Side-chain edits in a minibinder against a DksA/TraR zinc finger protein

The target is a zinc finger DksA/TraR C4-type domain-containing protein from Micrococcales: MDDVSQNSDVARDRAEQLASRRRDARAQLKEVESELAALRRSREGTADDDEHDPDGVPLSEQWSRLEGLRLARTEALVGIDEAAERMERGEGGRCRRCGAPIASARLAARPEATTCIDCAP

The starting design is a 64-residue minibinder: QSEEKERLKLKYYATLIKIEETEHELLQAQKSKKTSGKEIDKVYFRLKRLEKELEETMKKVKKA

Here is the predicted structure of the unmutated complex.
């Protein structure tokens, strides 16, 4: 009877979702950083002044895409850590601002969410 | 609780799911040696469009 009030299966599922989300974010950040390093090396080491890759995408657009992804993934990792800390304190699943349950659909798409949609910035 | 607000919230959640799916697609494309830079950029710009849609939907949710 008391185990039902803990919602242990739901909390375990979300903890697994957070771990999976963290792994994906770290993997993408690793790929982004590798591509940024390769792009820097290409600009430093080539005698060719190539403003475009062969597929017609300007190098400046590639650079901007990669920097945007790097920032987004770094921010995602911070949010994942914050959500995990709240779960460790027994505060998982509830909005940090109003205390209402965070919708299951919101958590399914963004397990790191710490607010309900009404309280989100 | 407004029926329109609830409908917008469901759209917001659906857009979040599409964003997550697109983020996974982008990761797979970045890891593949066969995927061109142009194909990677198409996925990235689709992701940016979805993120803008998400922001616009959130604004509507807060107004509803």
């Amino acid at each position: 009877m008391d185990d039902v009030s803990q919602n242990s299966d739901v909390a375990r599922d979300r903890a697994e979702q957070l771990a999976s989300r963290r792994r994906d974010a770290r993997a993408q950040l690793k790929e982004v950083e590798s591509e940024l390093a390769a792009l820097r090396r290409s600009r430093e080491g080539t005698a060719d002044d190539d403003e475009h890759d062969p597929d017609g995408v300007p190098l400046s657009e590639q650079w901007s895409r990669l920097e945007g992804l790097r920032l987004a993934r770094t921010e995602a990792l911070v949010g994942i850590d914050e959500a995990a800390e709240r779960m460790e304190r027994g505060e998982g699943g509830r909005c940090r601002r109003c205390g209402a349950p965070i919708a299951s659909a919101r958590l399914a798409a963004r397990p790191e969410a710490t607010t309900c949609i009404d309280c989100a910035p | 609780q407004s029926e329109e607000k609830e409908r917008l919230k469901l759209k917001y959640y659906a857009t979040l799911i599409k964003i997550e799916e697109t983020e996974h697609e982008l990761l797979q494309a970045q890891k593949s040696k066969k995927t061109s830079g142009k194909e990677i950029d198409k996925v990235y710009f689709r992701l940016k469009r979805l993120e803008k849609e998400l922001e616009e939907t959130m604004k509507k949710v807060k107004k509803a």

The binder's two helices span two regions of the target. One contains the hydrophobic target residues A105, A109 and I117, alongside the charged R106, R110 and D118. The other contains target L69 among the charged E31, E61, R65 and R73.

All structures and effects on binding here are computed rather than measured. Each step makes one edit to the parent, meaning the best design so far.

Step 1. Consequence of K9S: greatly strengthened predicted binding. In helix 1, binder K9 rests against target I117 and forms a salt bridge with target D118. Serine gives up the bridge and only grazes I117, but binder V61 now packs against that isoleucine. A smaller side chain may let the helices settle better around it, outweighing the lost charge pair. K9S is carried forward.

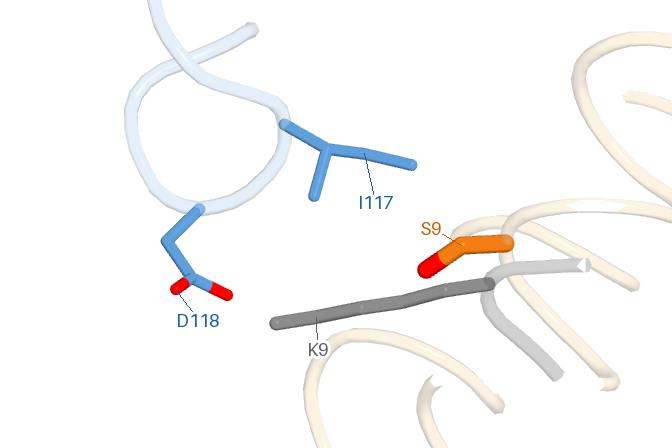
K9S beside target I117 and D118, with the old side chain gray, the new one orange and target residues blue. Here and below, any dashes link polar atoms that lie close in one sampled model; a bond that most other predictions lack is treated as absent in the text.

Step 2. D41V and its predicted consequence for complex formation: a large loss. Binder D41, in helix 2, sits near the like charge of target E61 but also pairs with target R65. With valine, the binder has no reliable placement, so there are no new contacts to read. The salt bridge is probably worth more than relief from the repulsion.

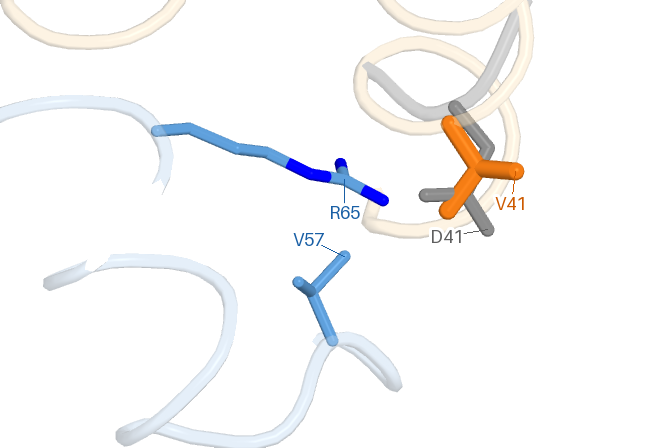
D41V overlaid on the parent's pose, with target V57 and R65.

Step 3. Against the target, the D41P variant is predicted to perform worse than the parent. Proline exchanges the bridge to target R65 for packing against target loop residues G56 and V57. Binder L26 also shifts from target L69 to R65, and binder Q28 gains a hydrogen bond to target E31. These contacts apparently fail to repay the losses, and D41 stays.

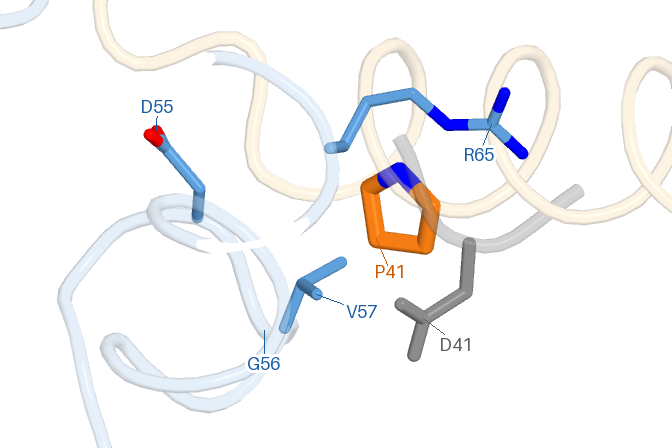
D41P with target D55, G56, V57 and R65.

Step 4. Consequence of K31T: much weaker predicted binding. Binder K31, in helix 1, forms a salt bridge with target E31 and lies against target E35. Threonine keeps the E35 contact but is short and uncharged, and the bridge goes. This acidic patch seems to need a positive charge that can reach it.

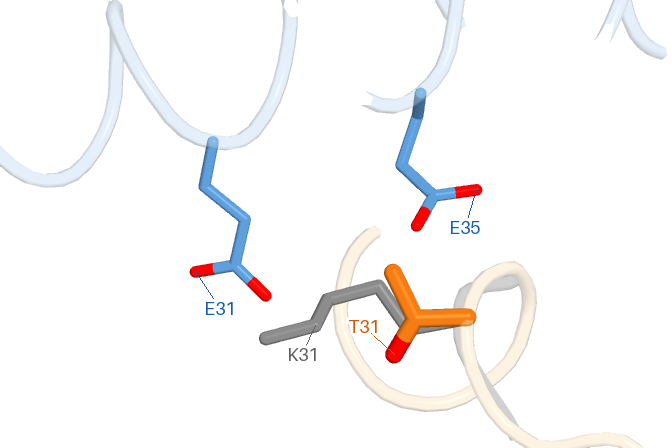
K31T with target E31 and E35.

Step 5. L16H brings a predicted gain in complex formation. Both leucine and histidine at this helix 1 position pack against target R110, so the contacts alone do not explain the gain. A flat, polar ring may be a better neighbor for arginine's charged end than a purely hydrophobic group. L16H joins K9S in the parent.

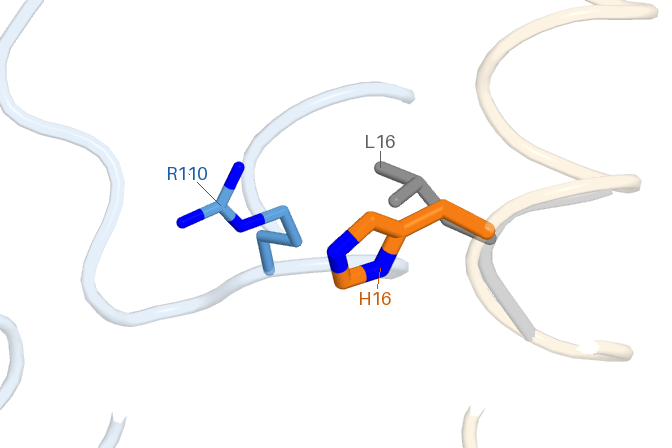
L16H with target R110.

Step 6. Against the target, the K31R variant is expected to perform on par with the parent. Arginine packs against target E31 and E35 and forms salt bridges with both, whereas lysine bridges only to E31. Read with step 4, this suggests that a long, positive side chain is enough and further pairing adds little. The parent keeps K31.

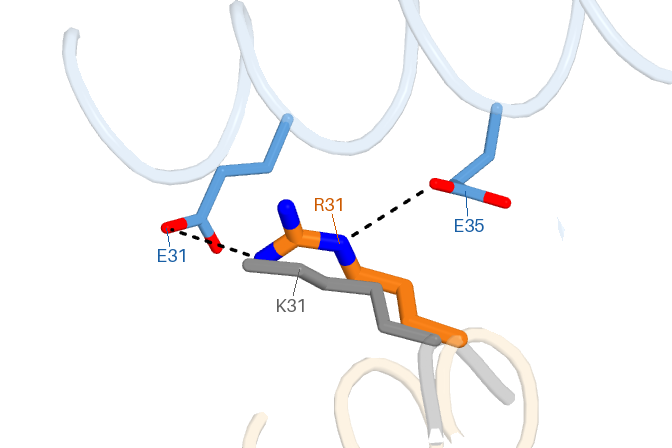
K31R with target E31 and E35.

Step 7. Consequence of S9Y: weakened predicted binding. Tyrosine restores packing against target I117, which serine only brushes. Lysine also makes that contact and also ranks below serine, so the likely preference is for a small residue. More contact at one position need not help the interface as a whole.

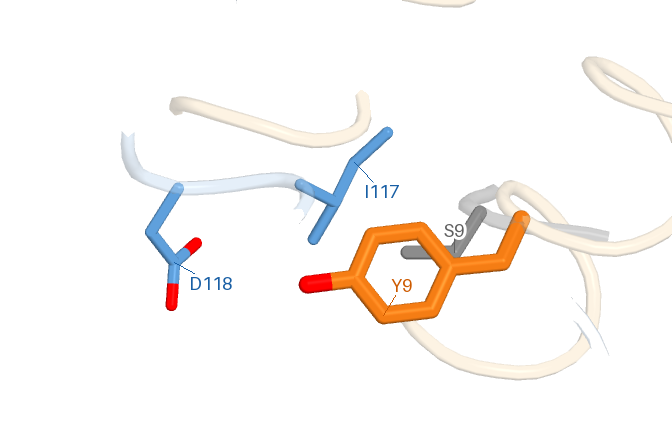
S9Y with target I117 and D118.

Step 8. Y12F and its modelled consequence for complex formation: a large loss. Binder Y12, in helix 1, lies against target I117. Phenylalanine removes only the hydroxyl group, yet the prediction no longer settles on a dependable complex. This points to a role for the hydroxyl, although the parent's contacts do not reveal one.

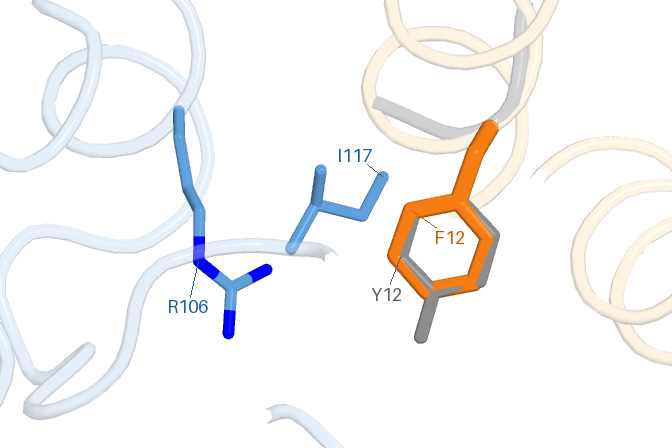
Y12F overlaid on the parent's pose, with target R106 and I117.

Step 9. The Y12I variant is predicted to perform far worse than the parent. Isoleucine hardly reaches target I117, and binder Y13 and M58 lose their packing against it too. The shorter, branched side chain seems unable to support the cluster that forms around tyrosine. Y12 stays.

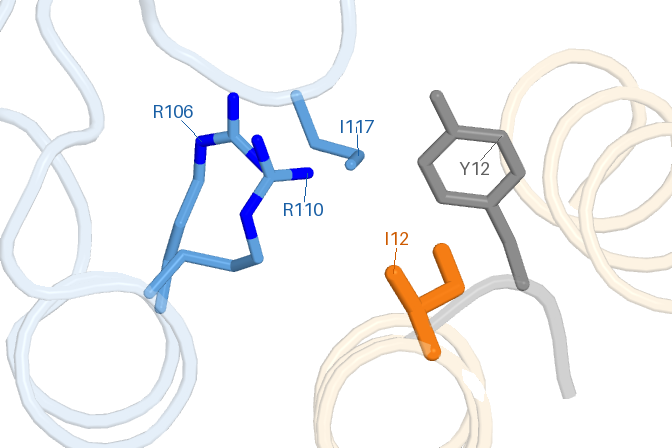
Y12I with target R106, R110 and I117.

Step 10. Consequence of Y44R: greatly weakened predicted binding. In helix 2, binder Y44 packs against target R65, the arginine that pairs with binder D41. The variant cannot be placed with confidence. Aromatic rings make good partners for arginine, and putting a positive charge here plausibly replaces that attraction with repulsion.

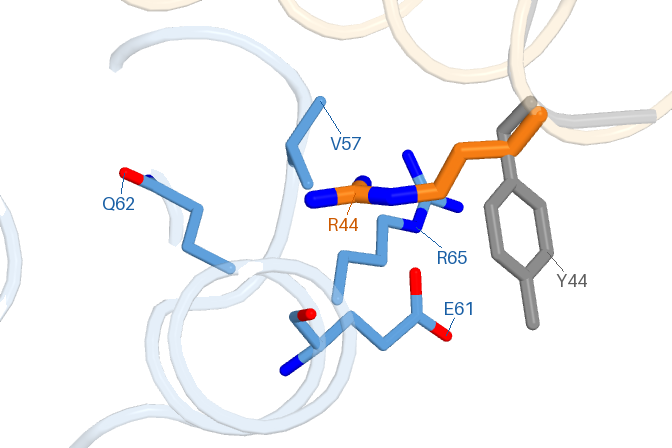
Y44R overlaid on the parent's pose, with target V57, E61, Q62 and R65.

Step 11. Y44T brings a large predicted loss in complex formation. Again, no trustworthy arrangement emerges. Threonine is neutral, so repulsion cannot account for both results at this position. What the edits share is removal of the ring, which suggests that target R65 needs a broad aromatic surface to lie against.

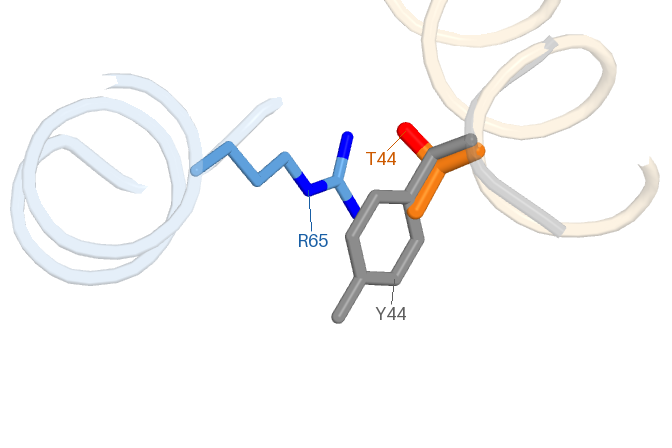
Y44T overlaid on the parent's pose, with target R65.

Step 12. Against the target, the V61K variant is predicted to perform far worse than the parent. Binder V61, near the end of helix 2, packs against target I117. The lysine variant adopts a different pose, in which binder K61 forms a salt bridge with target E61. A charge is probably unwelcome beside I117, and the new bridge belongs to a poorer overall arrangement.

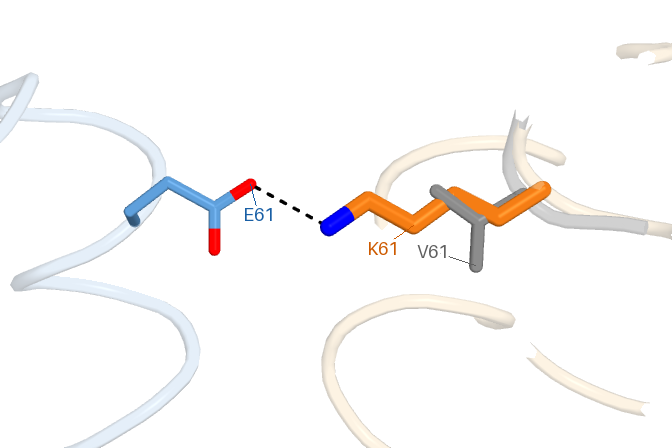
V61K with target E61, the parent binder overlaid on the variant's pose.

Step 13. Consequence of Q30E: much weaker computed binding. Binder Q30, in helix 1, makes only glancing contact with target Q62, R65 and L66, yet glutamate leaves the binder's placement uncertain. Such light contacts do not explain so large an effect. The two side chains are similar in shape, so the added charge or the lost amide may be responsible, even with an arginine nearby.

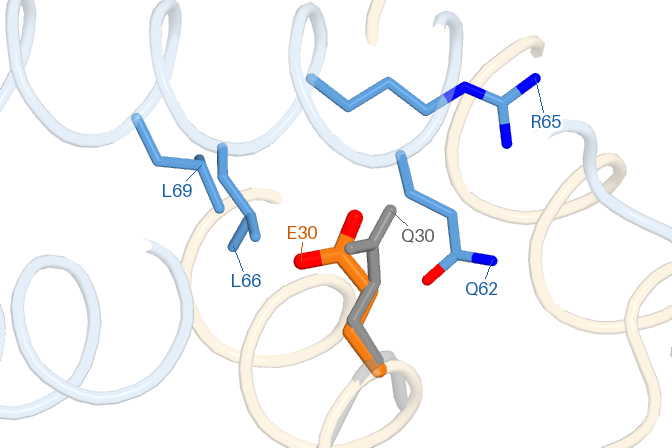
Q30E overlaid on the parent's pose, with target Q62, R65, L66 and L69.

Step 14. H16F and its predicted consequence for complex formation: a loss. Phenylalanine keeps histidine's packing against target R110 and adds target A109. Since leucine and phenylalanine both rank below histidine, polarity appears to matter more here than a ring or added hydrophobic contact. H16 stays.

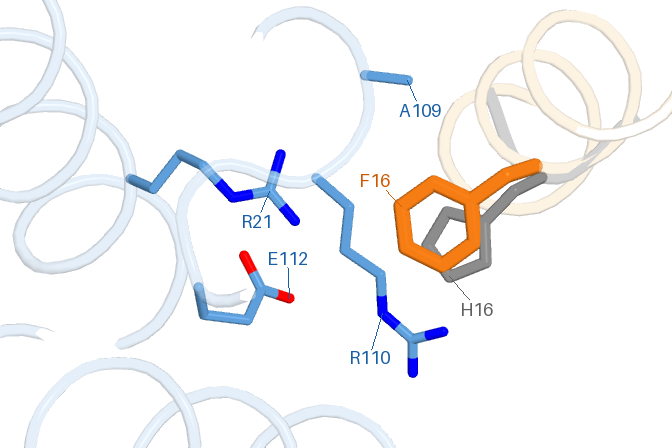
H16F with target R21, A109, R110 and E112.

Step 15. Against the target, the Y13D variant is predicted to perform better than the parent. Binder Y13, in helix 1, spreads across target A105, R106, A109 and I117. Aspartate instead packs against target R106 and R110 and forms salt bridges with both, a charge match that probably drives the gain. Nearby, binder S9 now packs against target I117, and binder Y12 hydrogen-bonds to the backbone of target P121. Binder M58 moves from target I117 to A120, whose backbone loses its hydrogen bond with binder K62. Y13D is carried forward.

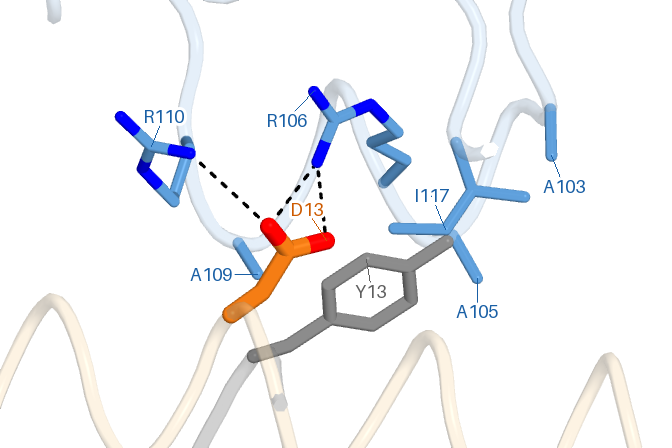
Y13D with target A103, A105, R106, A109, R110 and I117.

Step 16. Consequence of Y44W: preserved predicted binding. Tryptophan lies against target R65 as tyrosine does. Set beside the arginine and threonine variants, this supports the idea that an aromatic face is what counts. The larger ring offers no clear advantage, so the parent keeps Y44.

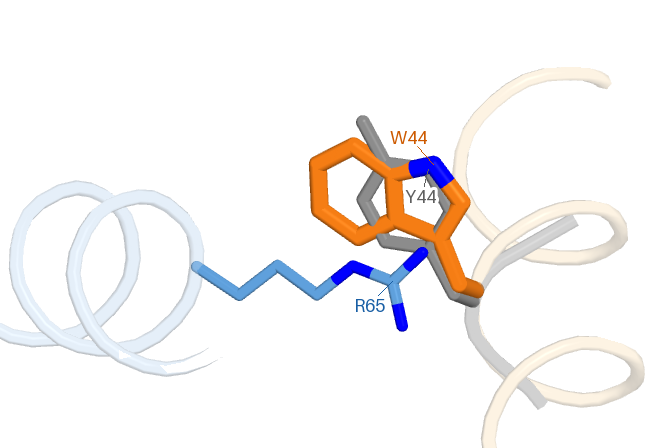
Y44W with target R65.

Step 17. L26R brings a large predicted loss in complex formation. Binder L26, in helix 1, makes a hydrophobic contact with target L69, whereas arginine lies against the like-charged target R65. Other contacts also go: binder Y12 with target P121, binder D13's packing with target R106, and binder I40 with target V57. Breaking the leucine pair seems to disturb the seating of both helices, and L26 stays.

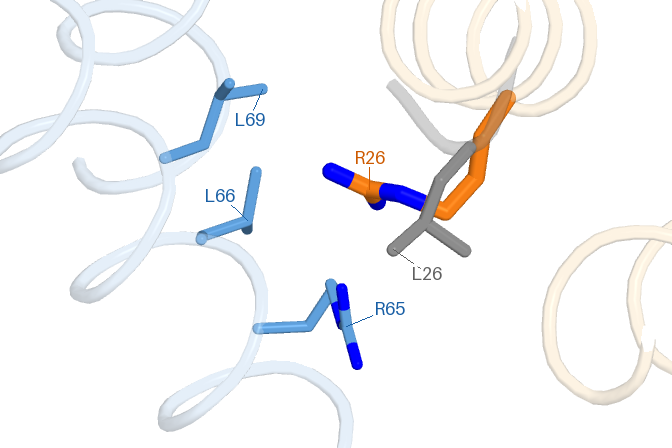
L26R with target R65, L66 and L69.

The best design overall carries K9S, Y13D and L16H. It has a confidently modelled interface and is predicted to bind far better than the start. Its sequence is: QSEEKERLSLKYDATHIKIEETEHELLQAQKSKKTSGKEIDKVYFRLKRLEKELEETMKKVKKA

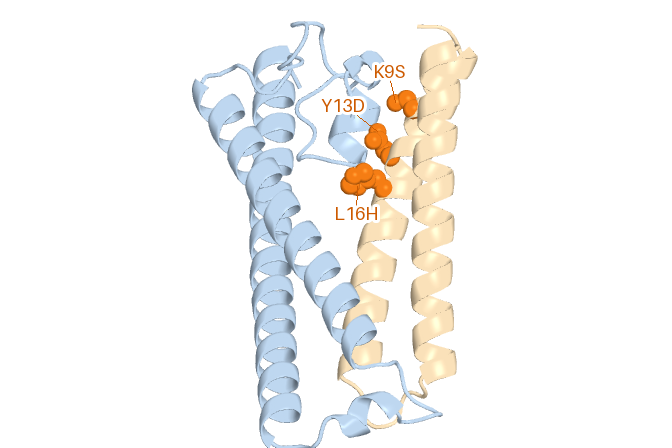
The whole final complex, with the target pale blue, the binder pale orange and the side chains changed by K9S, Y13D and L16H as orange spheres.

Around target I117, the predictions favor a small residue at binder position 9, tyrosine at 12 and hydrophobic valine at 61. Beside this cluster, target R106 and R110 are best matched by polar partners: aspartate at binder position 13 and histidine at 16, which hydrogen-bonds to R110 in the final model.

In the other region, the predictions favor meeting target R65 with aspartate at binder position 41 and an aromatic ring, tyrosine or tryptophan, at 44. They also favor leucine at binder position 26 against target L69, neutral glutamine at binder position 30, and lysine or arginine at 31 facing target E31 and E35.

The binder changes to avoid, by the same predictions, are bulk at 9, purely hydrophobic side chains at 16, positive charge at 26, 44 or 61, and negative charge at 30. Removing the charge at 31 or 41, the ring at 44, or even just the hydroxyl at 12 is also expected to weaken binding.